Client: Which surface of the target does the binder cover? The target is a DNA-binding phage protein from Clostridium, possibly just one domain, and the binder is a 93-residue minibinder.

Target: MKTIGRKIEERLQELDLSQKDLADKVNVTEATISRYITGTRSPRGEILSRIAVALGLTTDYLLGNESMENDIKLIVNKKYDDISKVFNKKGLSLDNIDSDEFETILDMYILAKGIKKD

Starting binder: SDEEKKEKLLYERIIALGMVYQNFFNRTEKYVNEDDKKIQRKALKKIRKQLKKLKKKFKKVKKKAKDPDNIDYAEIFMDDIDDLIDFIELILA

Predicted structure:
């Protein structure tokens, strides 16, 4: 069973691309790509999608049987994007929001949705 | 069960904290491109401090969780936070 890092490394060899070439294509440092390949860091959902596109692969292929890590990150990314869009429609932005304030807003939203159950 | 309800709340807490992480990640990308090095360094040092605080919140969630999935989710974000801190420290070096 191959890790995401091994799949990236093998595909780079197939395409005759360097780690620097990939880093430039997906806007990360070469060191970050090296860490993905060695497995000391895992790419998050957006970066994983960029890597898949850059390498002509699918995110499903890269993920293989490591779906738990990517499921939670994809869920978080989707929910973050949804909230960001709501803010933008109101003429607001998450770019400069205070982190404690943002966390409080999220906690209030969860409570208002009635997710807390007896 | 009461245990299932507690684990559901911990899951939702992980999602909320994960969105805070995503916000810090996006802000870091913004300031990486900042031309004014004094502004860049000030902002990145603040984000690094906030990321360390966020990691502690995930660690508390991990300690409370009994569901292996929630333990793993908390660890995933703690690792992502470490990676982002390492990236910031590289820029600040």
């Amino acid at each position: 069973m191959k890790t995401i890092g091994r799949k990236i490394e093998e595909r780079l060899q197939e395409l005759d691309l360097s780690q620097k070439d990939l880093a430039d294509k997906v806007n990360v440092t070469e060191a970050t790509i090296s860490r993905y390949i060695t497995g000391t860091r895992s790419p998050r959902g957006e970066i994983l999608s960029r890597i898949a596109v850059a390498l002509g692969l699918t995110t499903d292929y890269l993920l293989g049987n490591e779906s738990m890590e990517n499921d939670i990150k994809l869920i978080v990314n989707k929910k973050y994007d949804d909230i960001s869009k709501v803010f933008n429609k109101k003429g607001l932005s998450l770019d400069n929001i205070d982190s404690d304030e943002f966390e409080t807003i999220l906690d209030m939203y969860i409570l208002a949705k009635g997710i807390k159950k007896d | 069960s009461d245990e299932e309800k507690k684990e559901k709340l911990l899951y939702e807490r992980i999602i909320a904290l994960g969105m805070v992480y995503q916000n810090f990640f996006n802000r870091t990308e913004k300031y990486v491109n900042e031309d004014d090095k004094k502004i860049q360094r000030k902002a990145l040092k603040k984000i690094r401090k906030q990321l360390k605080k966020l990691k502690k919140k995930f660690k508390k969630v991990k300690k409370k969780a009994k569901d292996p999935d929630n333990i793993d989710y908390a660890e995933i974000f703690m690792d992502d936070i470490d990676d982002l801190i390492d990236f910031i420290e590289l820029i600040l070096a």

Consultant: Mainly a helical face, with the binder's first helix against the target's Tyr80, Phe102 and Leu106, and its third against Met68 and Ile72. Every structure and change in binding discussed here comes from computation, not laboratory measurement.

Client: With the starting binder as the baseline, how is complex formation affected by isoleucine in place of Met19, alanine in place of Val20 and isoleucine in place of Leu84?

Consultant: It is predicted to be disfavoured. Ile19 keeps methionine's partners and Ile84 only grazes the target, but Ala20 loses the target's Phe102 and Glu103. Alanine may be too small there.

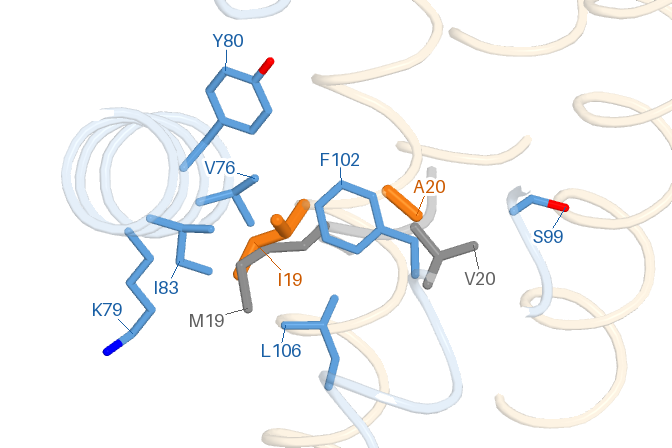
Isoleucine in place of Met19 and alanine in place of Val20 near the target's Phe102 and Leu106, with old side chains gray, new ones orange and target residues blue. Each close-up shows one of several predicted models, with close polar atoms joined by dashes; the text follows the consensus of the predictions, so the two can differ.

Client: Which way does binding move with leucine in place of Arg13 and alanine in place of Gly18?

Consultant: Sharply downward, by prediction. Arg13 forms salt bridges with the target's Glu103 and Asp107, which leucine cannot do, and alanine adds bulk near the target's Val76. No reliable complex emerges, so the cause stays uncertain.

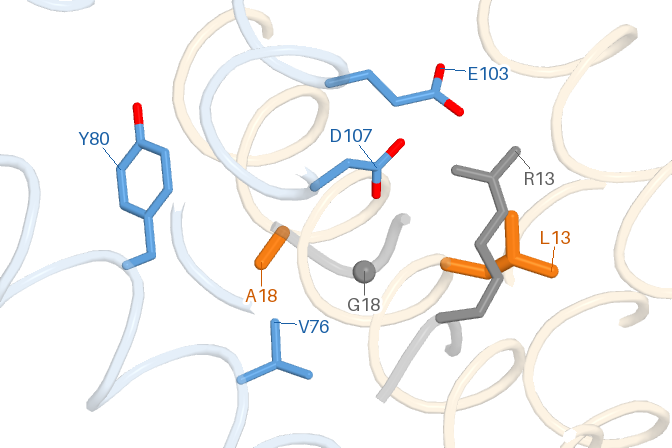
Leucine in place of Arg13 and alanine in place of Gly18, laid onto the baseline pose, with the target's Val76, Glu103 and Asp107.

Client: Does it bind more avidly with arginine in place of Lys53, tyrosine in place of Asp80 and phenylalanine in place of Asp86?

Consultant: Predicted binding looks unchanged. Arg53 gains a salt bridge to the target's Asp100, and Phe86 rests on its Arg41. Tyr80 hydrogen-bonds to the target's Glu69 but gives up aspartate's salt bridge to Lys73, so gains and losses may cancel.

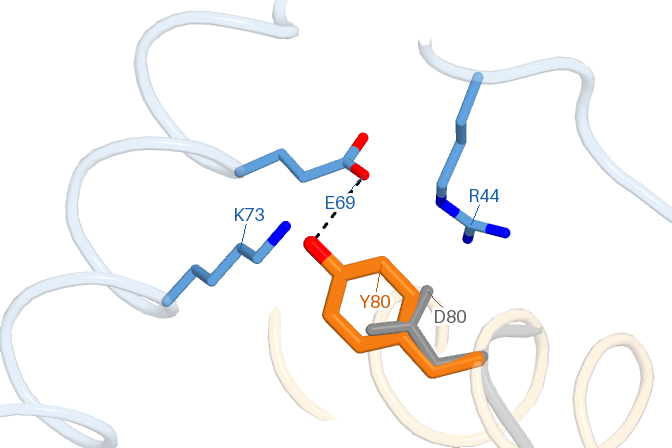
Tyrosine in place of Asp80 by the target's Glu69 and Lys73, with the old binder laid onto the new pose.

Client: Would aspartate in place of Lys5, glutamine in place of Asp83 and tyrosine in place of Leu84 be an upgrade?

Consultant: More of a wash, computationally. The binder shifts, and none of the new side chains holds a steady contact. Asp83's salt bridge to the target's Arg41 disappears, suggesting it is dispensable.

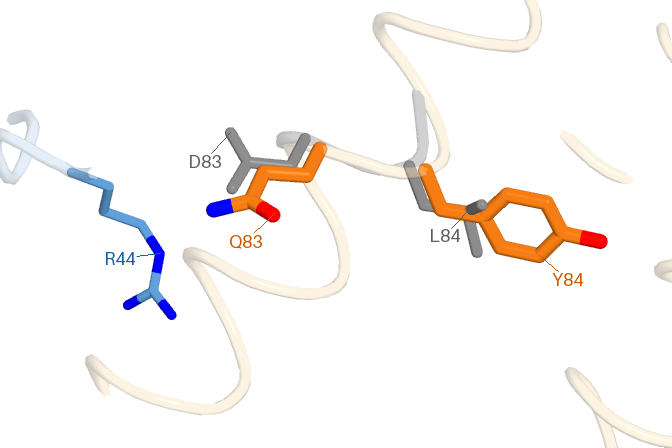
Glutamine in place of Asp83 and tyrosine in place of Leu84 near the target's Arg44, with the old binder laid onto the new pose.

Client: What happens to target engagement with phenylalanine in place of Met19 and glutamate in place of Asp83?

Consultant: Much weaker engagement is expected. Met19 nestles among the target's Lys79, Tyr80, Ile83, Phe102 and Leu106, where a rigid ring may not fit. Glutamate keeps the charge at 83 and seems the milder change, but there is no trustworthy pose to check.

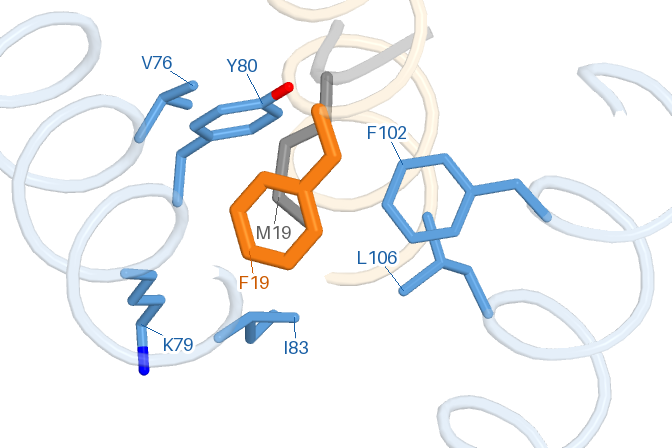
Phenylalanine in place of Met19 among the target's Tyr80, Ile83, Phe102 and Leu106.

Client: How does the complex fare with histidine in place of Arg13, isoleucine in place of Val20 and alanine in place of Phe25?

Consultant: Its formation is predicted to be less favourable. Ile20 keeps valine's partners, but the pose moves, His13 makes neither of arginine's salt bridges, and Ala25 no longer reaches the target's Ile47. Either loss could contribute.

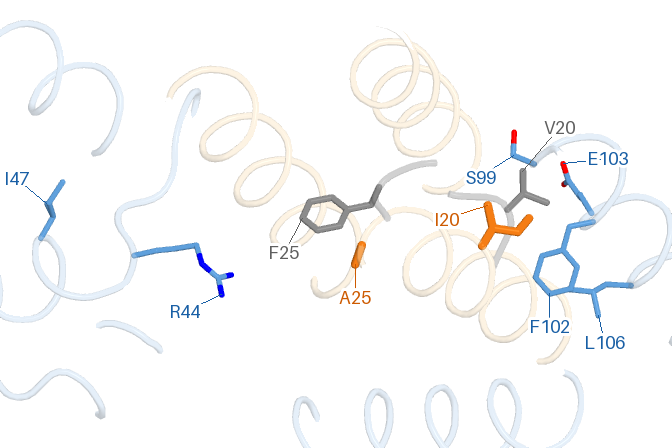
Isoleucine in place of Val20 and alanine in place of Phe25, with the target's Ile47, Phe102 and Glu103.

Client: Where does binding go with asparagine in place of Asp69 and valine in place of Asp72?

Consultant: Upward in the prediction, making this candidate the baseline. Both aspartates touch only the target's Met68. Asn69 keeps that contact, while Val72, with the binder repositioned, also reaches Leu57, Thr58 and Tyr61. That largely nonpolar patch plausibly prefers an uncharged partner. The binder's Lys62 also gains a salt bridge to the target's Glu14.

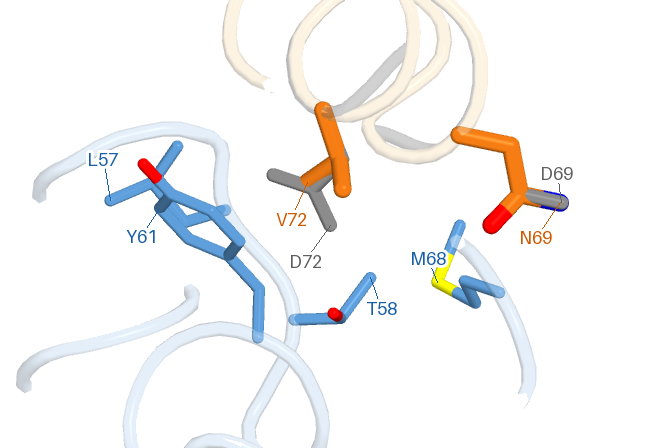
Valine in place of Asp72 and asparagine in place of Asp69 by the target's Leu57, Tyr61 and Met68, with the old binder laid onto the new pose.

Client: Is binding more or less avid with aspartate in place of Glu12 and tyrosine in place of Ile15?

Consultant: Less avid, as modelled. The shorter Asp12 loses a salt bridge to the target's Lys113. Tyr15 trades the target's Ile72 for Ile75 and Ile110, perhaps because a ring cannot sit where isoleucine does.

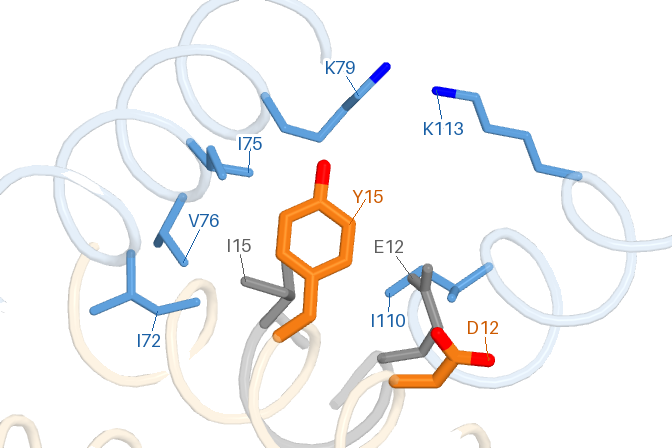
Tyrosine in place of Ile15 and aspartate in place of Glu12, with the target's Ile72, Ile75, Ile110 and Lys113.

Client: Suppose we use isoleucine in place of Met19 and alanine in place of Lys62. An upgrade?

Consultant: No, a predicted draw. Ile19 keeps methionine's partners except the target's Tyr80. Ala62 sheds both the attraction to the target's Glu14 and a repulsion from its Arg11. Isoleucine thus looks tolerable, which points towards Ala20 in the first candidate.

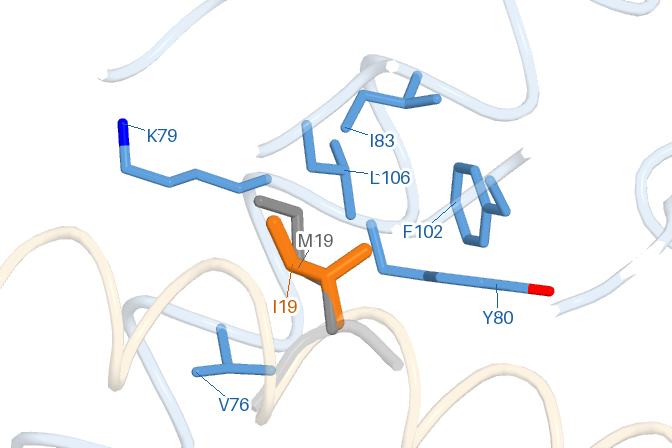
Isoleucine in place of Met19 among the target's Lys79, Tyr80, Ile83 and Phe102.

Client: What follows for engagement from alanine in place of Leu9, aspartate in place of Asn23 and arginine in place of Lys62?

Consultant: Weaker engagement is predicted. Ala9 and Arg62 make no lasting contacts. Asp23 still hydrogen-bonds to the target's Tyr80 but loses asparagine's bond to the backbone of Leu94, and a charge beside the target's Phe102 may be costly.

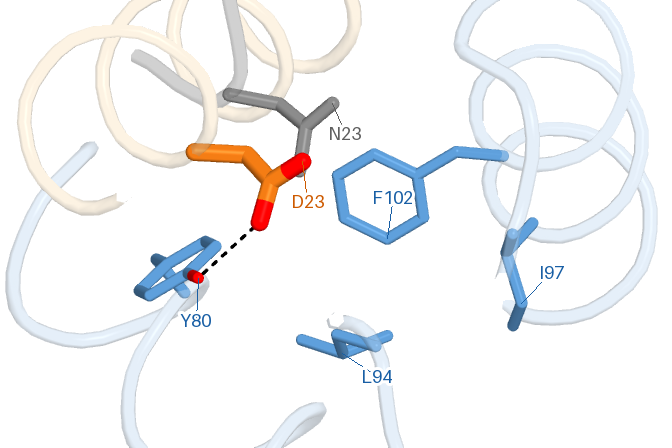
Aspartate in place of Asn23 near the target's Tyr80, Leu94 and Phe102.

Client: Is complex formation favoured by serine in place of Glu12 and arginine in place of Val20?

Consultant: It is predicted to be strongly disfavoured. Ser12 touches the target's Lys113 without a salt bridge and leaves Ile110. Arg20 abandons the target's Phe102 and Glu103 for Leu106, and the binder's Arg13 and Ile15 lose contacts too. A long, charged side chain probably disrupts this close fit.

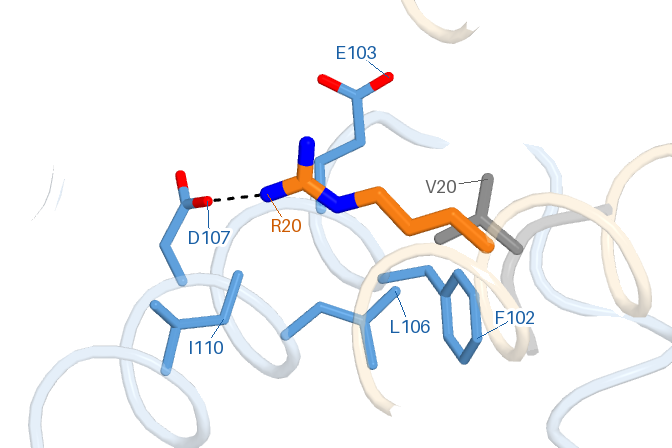
Arginine in place of Val20 near the target's Phe102, Glu103 and Leu106.

Client: In which direction do leucine in place of Phe24 and tyrosine in place of Val72 take binding?

Consultant: Neither way, by prediction. Leu24 still meets the target's Ser99. In a shifted pose, Tyr72 leaves the target's Leu57, Thr58 and Tyr61 but keeps Met68 and hydrogen-bonds to Glu69, which may compensate.

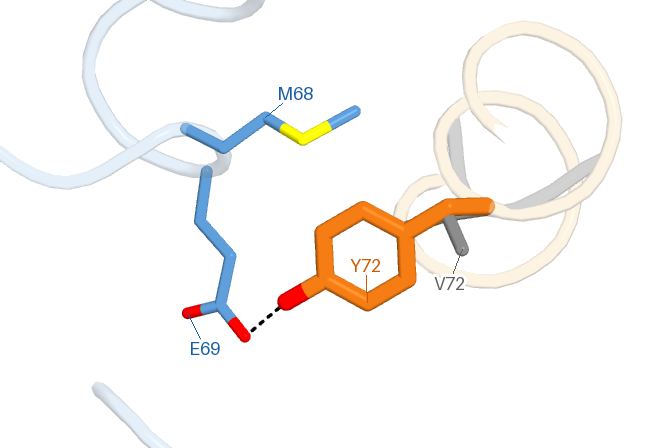
Tyrosine in place of Val72 by the target's Met68 and Glu69, with the old binder laid onto the new pose.

Client: How avidly does it bind with methionine in place of Asn23, glutamine in place of Glu75 and serine in place of Asp80?

Consultant: More avidly, the prediction says, so this becomes the baseline. Met23 gives up hydrogen bonds and lies against the target's Tyr80, Ser99 and Phe102. Gln75 stays on the target's Tyr61, and Ser80 hydrogen-bonds to its Lys73. These two remove negative charges near the target's Glu14 and Glu69, so better packing and less repulsion may both help.

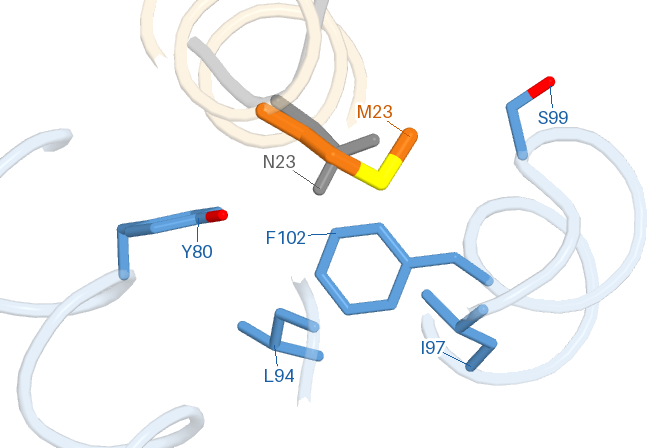
Methionine in place of Asn23 by the target's Tyr80, Ser99 and Phe102.

Client: Are glutamine in place of Glu12 and leucine in place of Gln75 an upgrade?

Consultant: Yes, a predicted upgrade, and both carry forward into the baseline. Gln12 stays on the target's Ile110 without the salt bridge to Lys113, so length may matter more than charge. Leu75 keeps the target's Tyr61, plausibly giving that ring a better nonpolar partner.

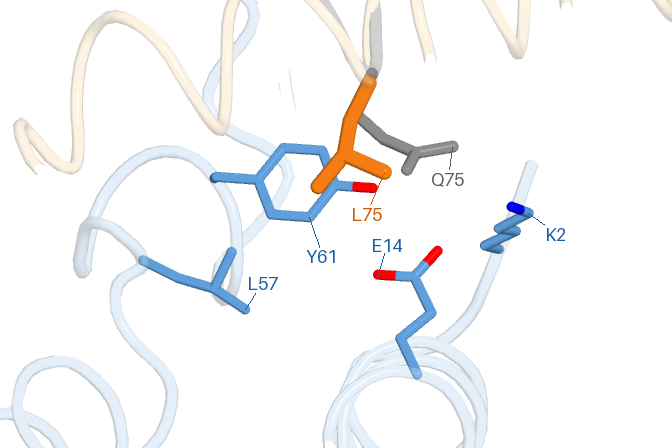
Leucine in place of Gln75 near the target's Leu57 and Tyr61.

Client: How does engagement respond to phenylalanine in place of Ile15 and phenylalanine in place of Ile76?

Consultant: It is expected to weaken. Both isoleucines touch the target's Ile72, and both rings lose it, Phe15 gaining the target's Ile75 and Phe76 its Tyr61. This echoes the earlier tyrosine at 15.

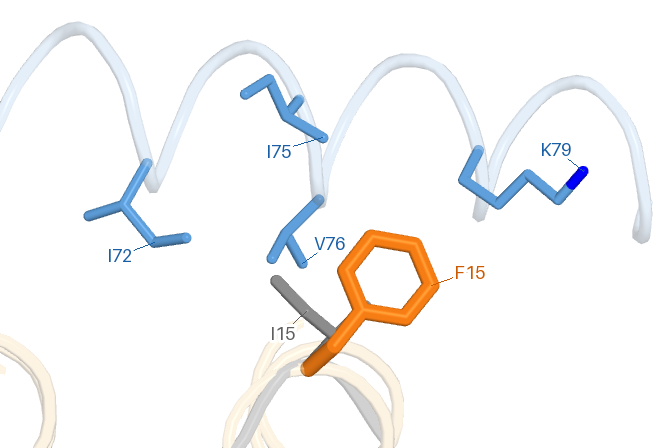
Phenylalanine in place of Ile15 near the target's Ile72, Ile75 and Val76.

Client: What do tyrosine in place of Arg13, leucine in place of Met23 and valine in place of Tyr73 mean for complex formation?

Consultant: They are predicted to leave it unaffected. Tyr13 exchanges its salt bridges for packing on the target's Ile110, so those bridges seem replaceable. Leu23 trades the target's Phe102 for Leu94 and Ile97, while Val73 keeps the target's Ile72 but loses Met68.

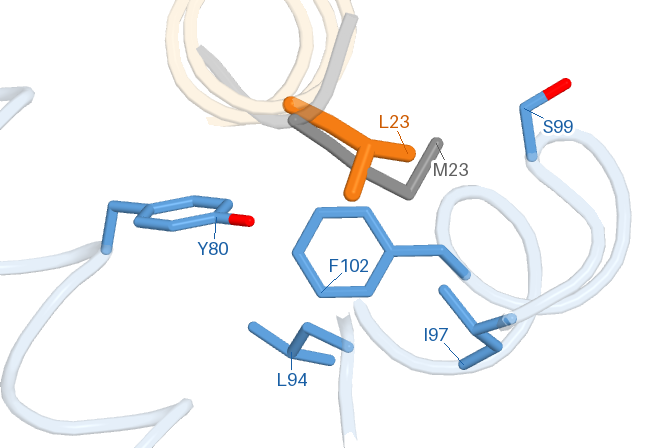
Leucine in place of Met23 among the target's Tyr80, Leu94, Ile97 and Phe102.

Client: Does binding rise or fall with arginine in place of Lys30, lysine in place of Gln50 and leucine in place of Ile71?

Consultant: Predicted binding falls. Arg30 bonds to the backbone of the target's Asp95, Lys50 swaps a hydrogen bond with Ser99 for a salt bridge with Asp100, and Leu71 meets the target's Arg11. The binder's Pro68 lifts off the target's Gly56 and Leu57, but the contacts give no clear explanation.

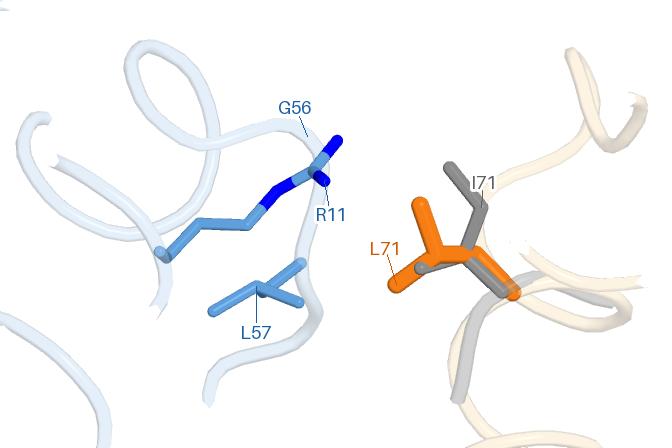
Leucine in place of Ile71 near the target's Arg11, Gly56 and Leu57.

Client: Is it more or less avid with glutamate in place of Lys8 and leucine in place of Phe24?

Consultant: Neither, as modelled. Position 8 has no steady contact either way, and Leu24 only brushes the target's Ser99. Again the ring at 24 seems unnecessary.

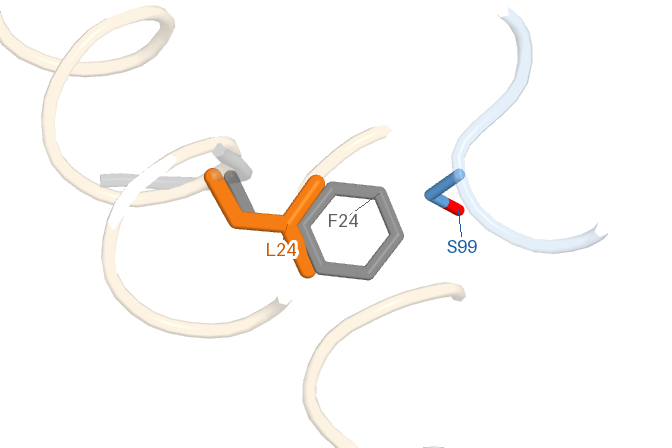
Leucine in place of Phe24 beside the target's Ser99.

Client: Which design is best overall?

Consultant: The baseline carrying Gln12, Met23, Asn69, Val72, Leu75 and Ser80. Its interface is confidently modelled, and it is predicted to bind far better than the starting binder.

Final binder: SDEEKKEKLLYQRIIALGMVYQMFFNRTEKYVNEDDKKIQRKALKKIRKQLKKLKKKFKKVKKKAKDPNNIVYALIFMDSIDDLIDFIELILA

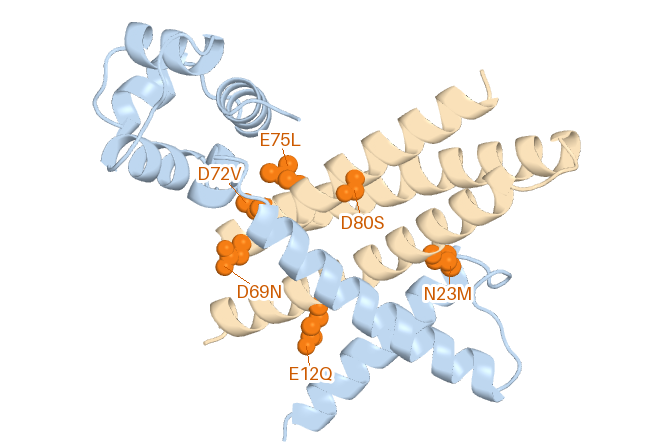
The whole final complex, with the target pale blue, the binder pale orange and side chains that differ from the start as orange spheres.

Client: So what does this target want from a binder?

Consultant: The predictions favour a snug nonpolar core, though the mutations come in groups and individual roles are inferred. On the binder's first helix, that means methionine or isoleucine at 19 among the target's Ile83, Phe102 and Leu106, valine at 20, and methionine or leucine at 23 against the target's Tyr80. Isoleucines at binder positions 15 and 76 suit the target's Ile72. Glutamine at 12 suits its Ile110, and Arg13 pairs with its Glu103 and Asp107, although tyrosine can apparently stand in.

On the third helix, they favour uncharged side chains over acidic ones: Asn69 and Val72 on the target's Met68, Leu75 on its Tyr61, and Ser80 by its Lys73. They argue against aromatic rings at binder positions 15, 19 and 76, shorter side chains at 12, alanine or arginine at 20 and aspartate at 23, and they show little reward for extra salt bridges at the rim.